Engineer: The target is an SMI1-KNR4 cell-wall protein from Micromonosporaceae, and the binder is a 63-residue minibinder.

Target sequence: MELTEFEALAEPFCREAAEQQARYGFNPIEGLTVTAAEIAAVERGMAVTLPDRYKAFLTRFGAGLFGFVELFPIVPVPGRYDDLRTVNDQEFPDRDFVVVAPVGTGDHWGFPVVAGRCQEQVWFHYHDVDDDELVAADFLEFLAEQGLKSCSDRALERRD

Starting binder: SPDYARLQFLKTRFKKIKQLKNKEYKLELVDIYYEAFKKADGGKNAEEGKKAYEDTRAEIEAE

A model of the two together, with the target as the first chain:
């Protein structure tokens, strides 16, 4: 999925979120944006290359809450220890996988790593078994399906 | 499994929503997330999702 296509899908949700922020003081988009330099610093610290579509999302929309997904912050939030590097230093110190959001069960969504490079595909990573499941071809596709106004993938495929 | 991911997100989200100040907005958010959950879950966790929704809504209404 291209960033411009994702932006078009997200526009109604972003507009509604801005109205809810103005009306109630709560925004379902946390919007923890980061610069390319901040991302590069985290890549150096973790010794991995992050996927381009994940980085594009982080600079445009930011980490944190985004619909049905809560992405780990890229820059540490004061008083919190759930930033990307801190979580992955604990979960994947060998860097064979990078997790980007919790499921809430100890499981995570993330990217496999090959030769220091995160793959584009998003996987559901089980904390207690070695049978991870492919969920999307790239991060923007994953976030459009899982994070935005989602419906069953089977319902989308079955035009009945 | 990915089939339980949306249920766990829903439960976590409801816990965070209860911490907000505006009662009307909390009820609206709980309803929005529950309707989206029903579509995404495909009925796999319907009873647990409904219980989490009803319990959360009742707690907020009692405030």
């Amino acid at each position: 999925m291209e960033l411009t296509e994702f932006e078009a899908l997200a526009e109604p949700f972003c507009r509604e979120a801005a109205e809810q922020q103005a009306r109630y003081g709560f925004n379902p988009i946390e919007g923890l944006t980061v610069t390319a330099a901040e991302i590069a610093a985290v890549e150096r610290g973790m010794a991995v290359t992050l996927p381009d579509r994940y980085k594009a999302f982080l600079t445009r929309f930011g980490a944190g809450l985004f619909g049905f997904v809560e992405l780990f912050p890229i820059v540490p939030v004061p008083g919190r220890y759930d930033d990307l590097r801190t979580v992955n230093d604990q979960e994947f110190p060998d860097r064979d996988f990078v997790v980007v959001a919790p499921v809430g069960t100890g499981d995570h969504w993330g990217f496999p790593v090959v030769a220091g490079r995160c793959q584009e595909q998003v996987w559901f990573h089980y904390h207690d078994v070695d049978d991870d499941e492919l969920v999307a071809a790239d991060f923007l596709e994953f976030l459009a399906e899982q994070g935005l106004k989602s419906c069953s993938d089977r319902a989308l495929e079955r035009r009945d | 499994s990915p089939d339980y991911a949306r249920l766990q997100f829903l439960k976590t989200r409801f816990k965070k929503i209860k911490q907000l100040k505006n009662k009307e907005y909390k009820l609206e958010l709980v309803d929005i997330y529950y309707e989206a959950f029903k579509k995404a879950d495909g009925g796999k966790n319907a009873e647990e999702g409904k219980k989490a929704y009803e319990d959360t809504r009742a707690e907020i209404e009692a405030e």

Where does the binder sit?

Analyst: Its helices cover a site rich in loops, including target F26, L65 to E70 and V103 to T105, along with Y24 on a helix and W109 and F124 on strands. All structures and outcomes here are computed predictions, so real binding may differ.

Engineer: The first trial is F9I, in the binder's first helix. What happens?

Analyst: Computed binding goes down sharply. Binder F9 rests against target L65, G67, F68 and V69, whereas the isoleucine variant cannot be placed reliably. A shorter, branched side chain probably cannot cover that loop as the flat ring does.

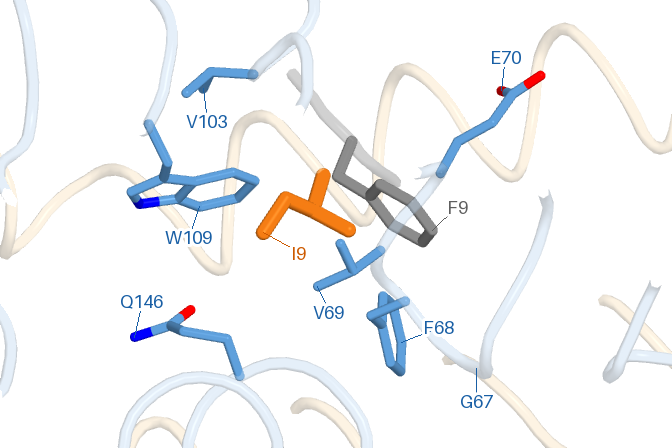
F9I is shown with the old side chain gray, the new one orange and target residues, including F68, V69 and W109, blue. Here and below, any dashes link polar atoms that lie close in one sampled model; the discussion ignores those that don't recur across predictions.

Engineer: What about P2Y, at the start of that helix?

Analyst: Computed binding holds level. Tyrosine keeps the proline's contacts with target F124 and E133 and adds W109 and V135. Elsewhere, binder I32 meets target Y24 while binder R13 leaves target L65. The wider contact brings no net benefit, and proline stays.

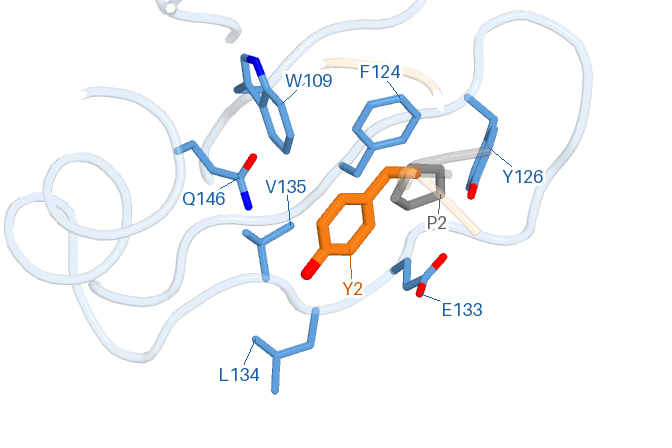
P2Y appears beside target W109, F124, E133 and V135.

Engineer: And R6F, a turn further along?

Analyst: Computed binding goes up. Arginine only grazes target E145 and Q146, while phenylalanine settles against target F68 and Q146, probably burying more nonpolar surface. Binder E28 loses its hydrogen bond to target Y24, but binder I32 reaches that ring and binder Y25 bonds to the backbone of target G25. R6F is carried forward in the best design so far.

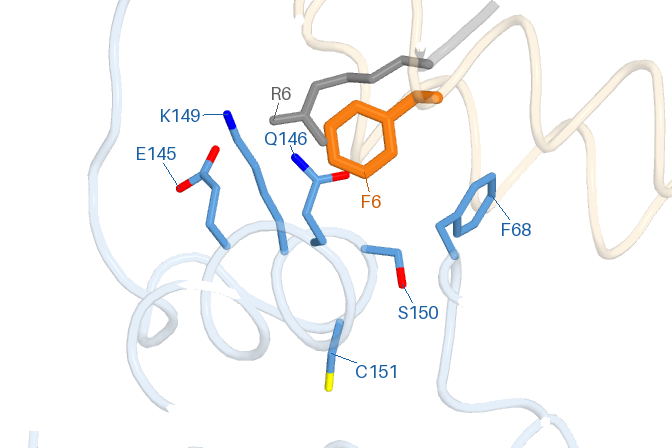
R6F is drawn with target F68, E145, Q146 and K149.

Engineer: On that design, how does P2S fare?

Analyst: It sends computed binding down a long way. Binder P2 now lies against target F124, E133 and V135, and with serine no dependable arrangement emerges. A small polar group may be a poor replacement for the nonpolar ring.

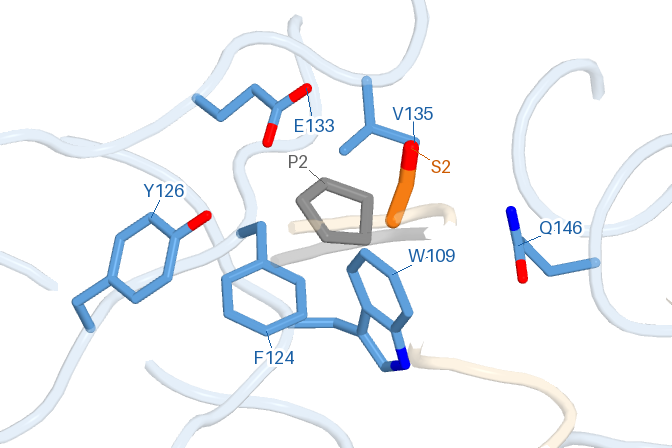
P2S is shown near target F124, E133 and V135.

Engineer: And P2K at the same spot?

Analyst: Computed binding goes down, and the binder's placement is uncertain. Lysine could in principle pair with target E133, but the proline's contact with target F124 and V135 seems worth more.

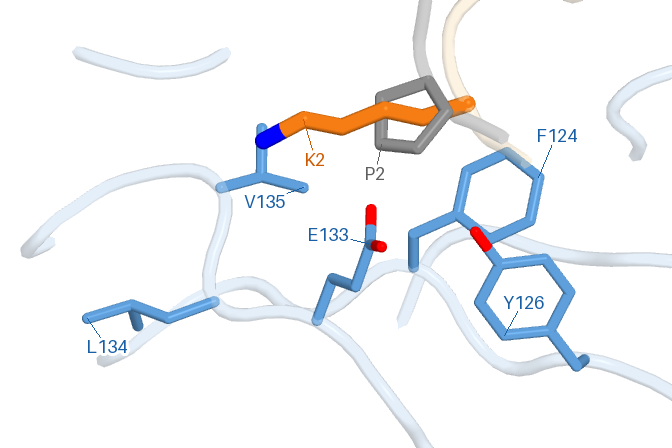
P2K appears with target F124, Y126, E133 and V135.

Engineer: What does K44E do, in a binder loop?

Analyst: It brings computed binding down. The charge reverses, but neither side chain has a lasting contact with the target, so the contacts do not explain the result.

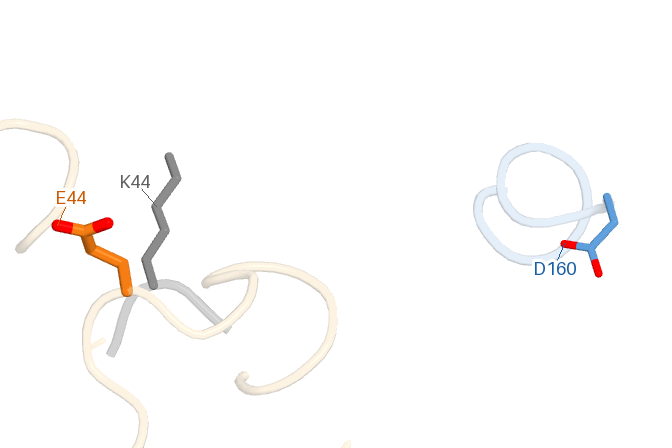
K44E is drawn with target D160.

Engineer: Back in the first helix, what comes of F9Y?

Analyst: Computed binding goes down steeply. Phenylalanine sits against target L65, F68 and V69, and the tyrosine variant yields no trustworthy complex. The only addition is a hydroxyl, which may lack room or a hydrogen-bond partner there.

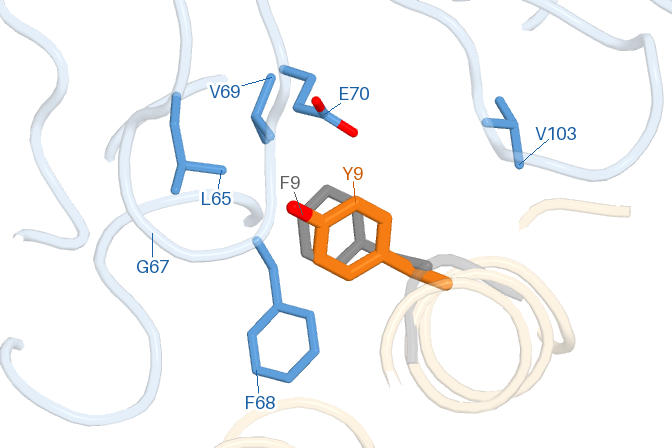
F9Y is shown among target L65, F68, V69 and E70.

Engineer: How about Y25V, in the second helix?

Analyst: Computed binding is essentially unchanged. The tyrosine's hydrogen bond to the backbone of target G25 gives way to a valine contact with target Y24, which binder L29 also reaches. Binder Q8 bonds to the backbone of target G104, and binder R13 trades its salt bridge with target E70 for contact with target F26. These changes seem to cancel, and the substitution is left behind.

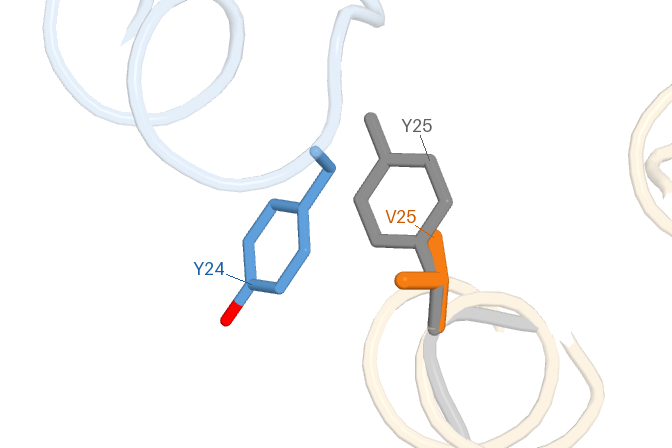
Y25V appears beside target Y24, with the old binder laid onto the new pose.

Engineer: Returning to the loop, what about K44H?

Analyst: Down goes computed binding. Like lysine, histidine makes no persistent contact with the target, so the interface offers no reason. Lysine stays.

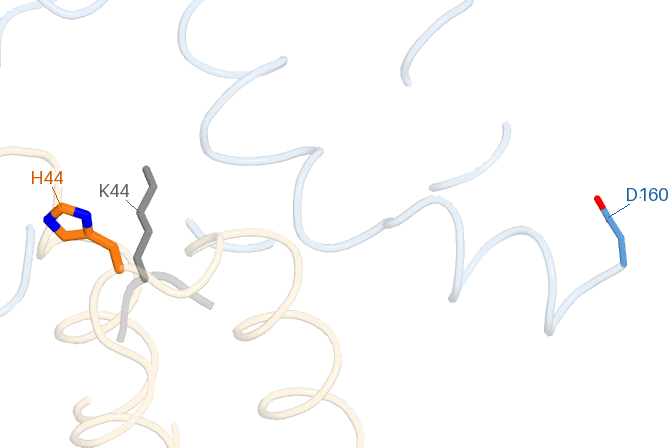
K44H is shown with target D160.

Engineer: What follows from Q8L, in the first helix?

Analyst: Computed binding stays about where it is. Leucine touches target V103 and T105 just as glutamine does, and binder Y25 loses its bond to target G25. A greasier side chain alone appears to add little, so it is not kept.

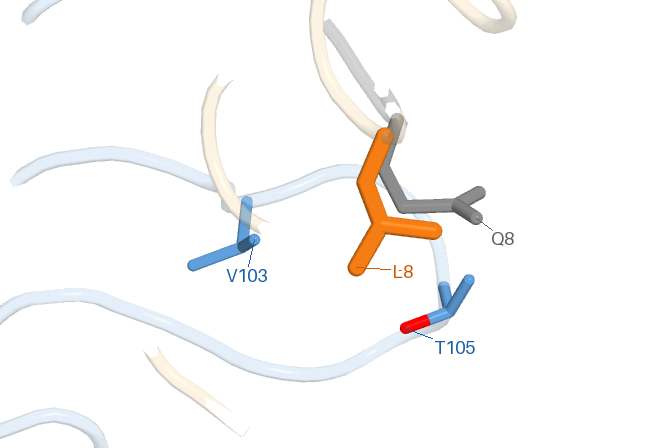
Q8L is drawn beside target V103 and T105.

Engineer: And the substitution Y25I?

Analyst: It leaves computed binding steady. Isoleucine gives up the hydrogen bond to target G25 and only brushes target Y24, suggesting that this bond is dispensable. The best design so far retains tyrosine.

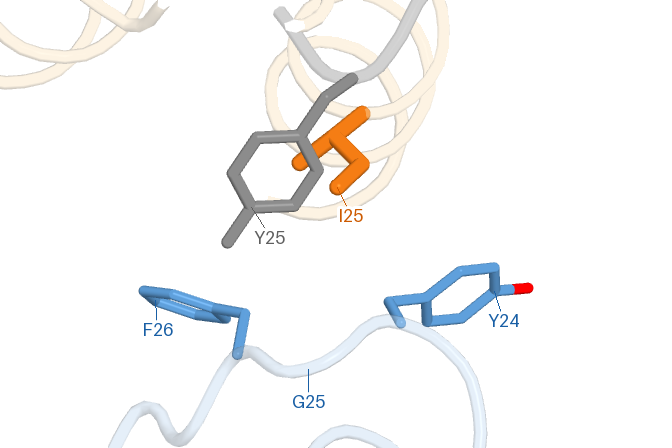
Y25I appears with target Y24, G25 and F26.

Engineer: What does the trial of P2W show?

Analyst: Computed binding goes down. Tryptophan keeps target F124, E133 and V135 and adds W109 and Q146, while binder Y4 gains a hydrogen bond to target D107 and contact with target F124. Those gains do not explain the drop, and they show that touching more need not help.

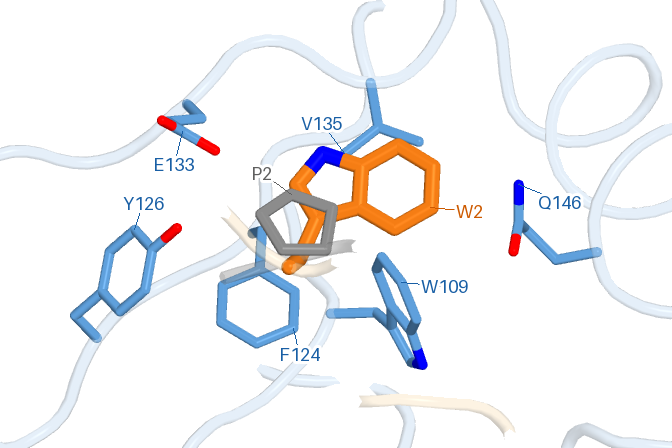
P2W is shown among target W109, F124, E133, V135 and Q146.

Engineer: In the second helix, how does F37N turn out?

Analyst: Computed binding goes far down. Binder F37 leans on target F68, and with asparagine the binding arrangement is unresolved. The smaller polar side chain probably removes aromatic packing, and might also unsettle the binder's helix.

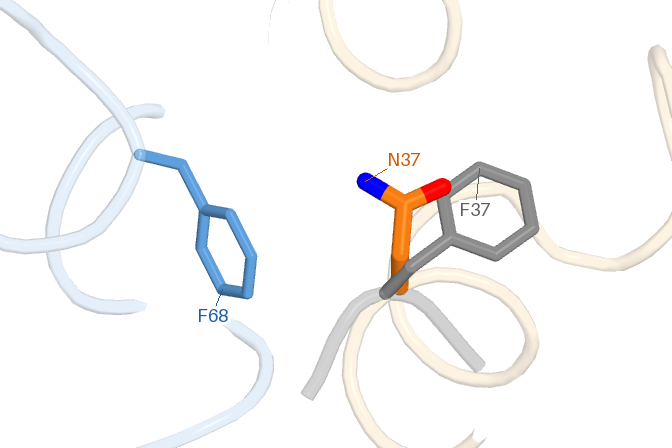
F37N is drawn next to target F68.

Engineer: What happens with Q8Y?

Analyst: This substitution takes computed binding up. Glutamine contacts target V103 and T105, whereas tyrosine lies against G104 and T105, and the binder shifts. Binder F9 exchanges target L65 for W109. Binder R13 loses its salt bridge to target E70 but gains target F26 and a hydrogen bond to the backbone of target G67, while binder Y25 releases target G25.

Since leucine makes no difference, a flat ring may particularly suit this glycine-containing loop, though the shift could also contribute. Q8Y joins R6F in the best design so far.

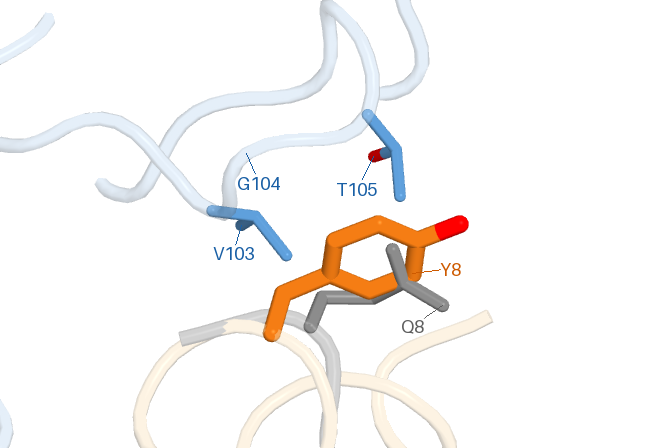
Q8Y appears beside target V103, G104 and T105.

Engineer: With those in place, what about Y25F?

Analyst: Computed binding goes down. Tyrosine now rests on target Y24, while phenylalanine merely skims target Y24 and G25. Binder Y8, F9 and R13 also lose their respective links to target G104, W109 and G67. Valine and isoleucine lack the hydroxyl too, yet are tolerated before Q8Y, so the cost may be specific to the shifted arrangement.

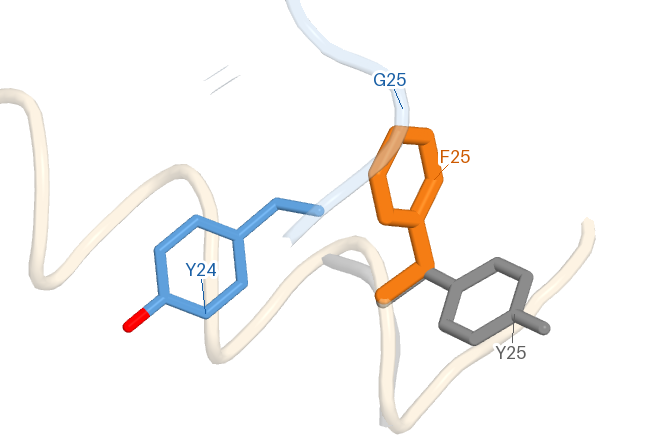
Y25F is shown near target Y24 and G25, with the old binder laid onto the new pose.

Engineer: How does F9V compare?

Analyst: It drives computed binding down heavily. The phenylalanine ring spans target F68, V69 and W109, and the valine variant has no reliable placement. Valine is probably too short to bridge them.

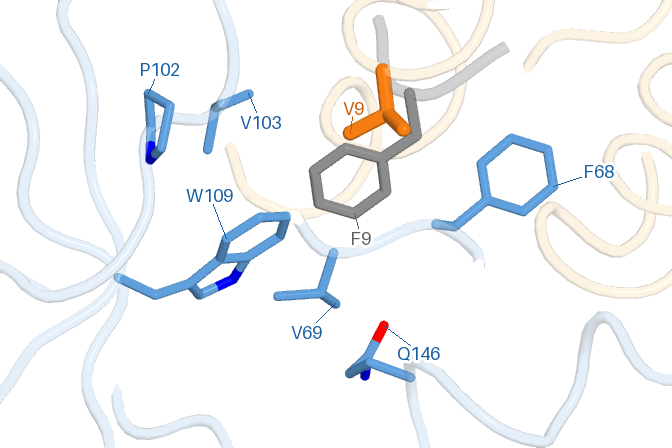
F9V is drawn with target F68, V69, V103 and W109.

Engineer: And R13Y, also in the first helix?

Analyst: Computed binding goes up by a large margin. Tyrosine keeps the arginine's contact with target F26 and its hydrogen bond to the backbone of target G67, and also nestles against target P28, L65, G67 and F68. The ring likely fills this largely nonpolar patch without bringing a charge into it.

Meanwhile, binder Y8 moves from target T105 to V103, binder F9 reaches target E70, and binder K16 meets target F26. R13Y is carried forward.

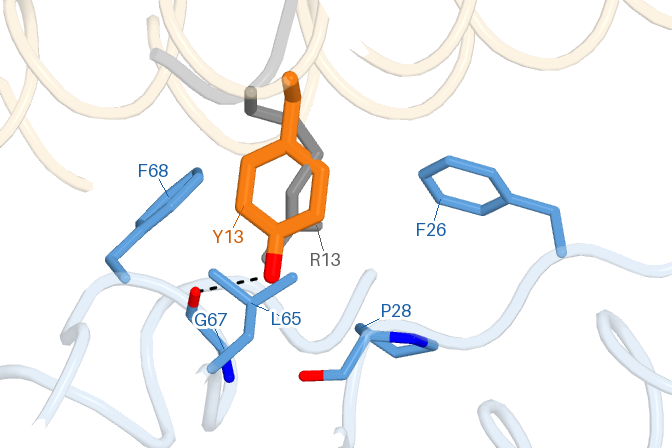
R13Y appears among target F26, P28, L65, G67 and F68.

Engineer: What does F9N do on this design?

Analyst: Computed binding goes down. Asparagine still touches target F68 and V69 and bonds to the F68 backbone, but loses target E70 and W109. Binder A5, Y8 and T12 gain contacts, while binder P2 and A36 lose some and the salt bridge from binder K39 to target D153 disappears. The new hydrogen bond apparently cannot make up for the ring.

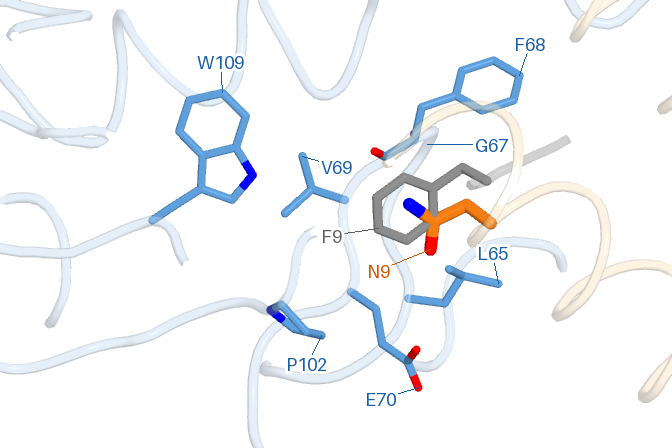
F9N is shown with target F68, V69, E70 and W109.

Engineer: And K16E, further along the helix?

Analyst: That moves computed binding down. Lysine lies along target F26 and L65, and glutamate keeps only F26. The negative charge may also be unwelcome near target E70, the lysine's salt-bridge partner in the starting design.

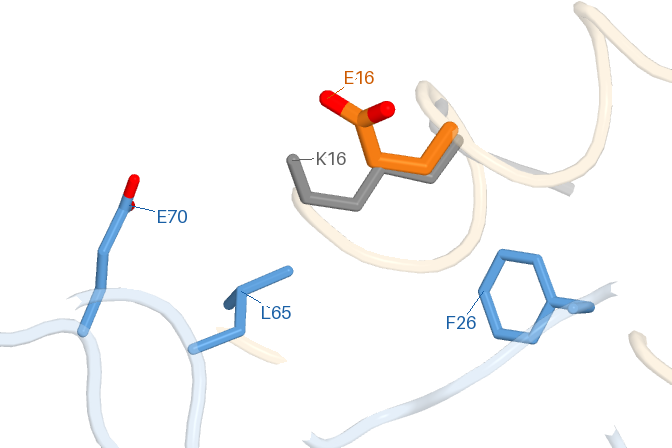
K16E is drawn beside target F26, L65 and E70.

Engineer: Which design ranks highest overall?

Analyst: The one carrying R6F, Q8Y and R13Y. Its computed binding is far above that of the start, and its interface is predicted with confidence.

Final binder: SPDYAFLYFLKTYFKKIKQLKNKEYKLELVDIYYEAFKKADGGKNAEEGKKAYEDTRAEIEAE

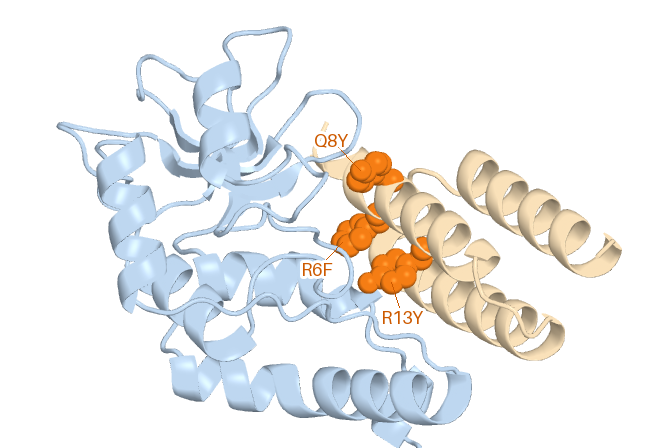
The whole final complex shows the target pale blue and the binder pale orange, with the R6F, Q8Y and R13Y side chains as orange spheres.

Engineer: So what does this target want from a binder?

Analyst: The predictions favor aromatic side chains along the first helix. Binder position 13 does well with a tyrosine that fits between target F26, P28, L65 and F68 and bonds to the G67 backbone. Position 9 calls for phenylalanine against target F68, V69 and W109, since isoleucine, valine, asparagine and even tyrosine all bring computed binding down. Binder F6 adds a ring against target F68, and binder Y8 covers target V103 and G104.

In the second helix, the predictions favor keeping binder F37. Binder Y33, A36 and A40 also gather around target F68, and binder E28 and K39 form salt bridges with target R23 and D153, though no trial changes those positions. Binder Y25 is worth retaining once Y8 is present.

They also favor keeping proline at binder position 2, where tyrosine only draws level, and lysine at 16 and 44, the latter for no reason visible in the contacts. What they disfavor is a small or polar replacement for a central ring, serine, lysine or tryptophan at position 2, and a negative charge at position 16.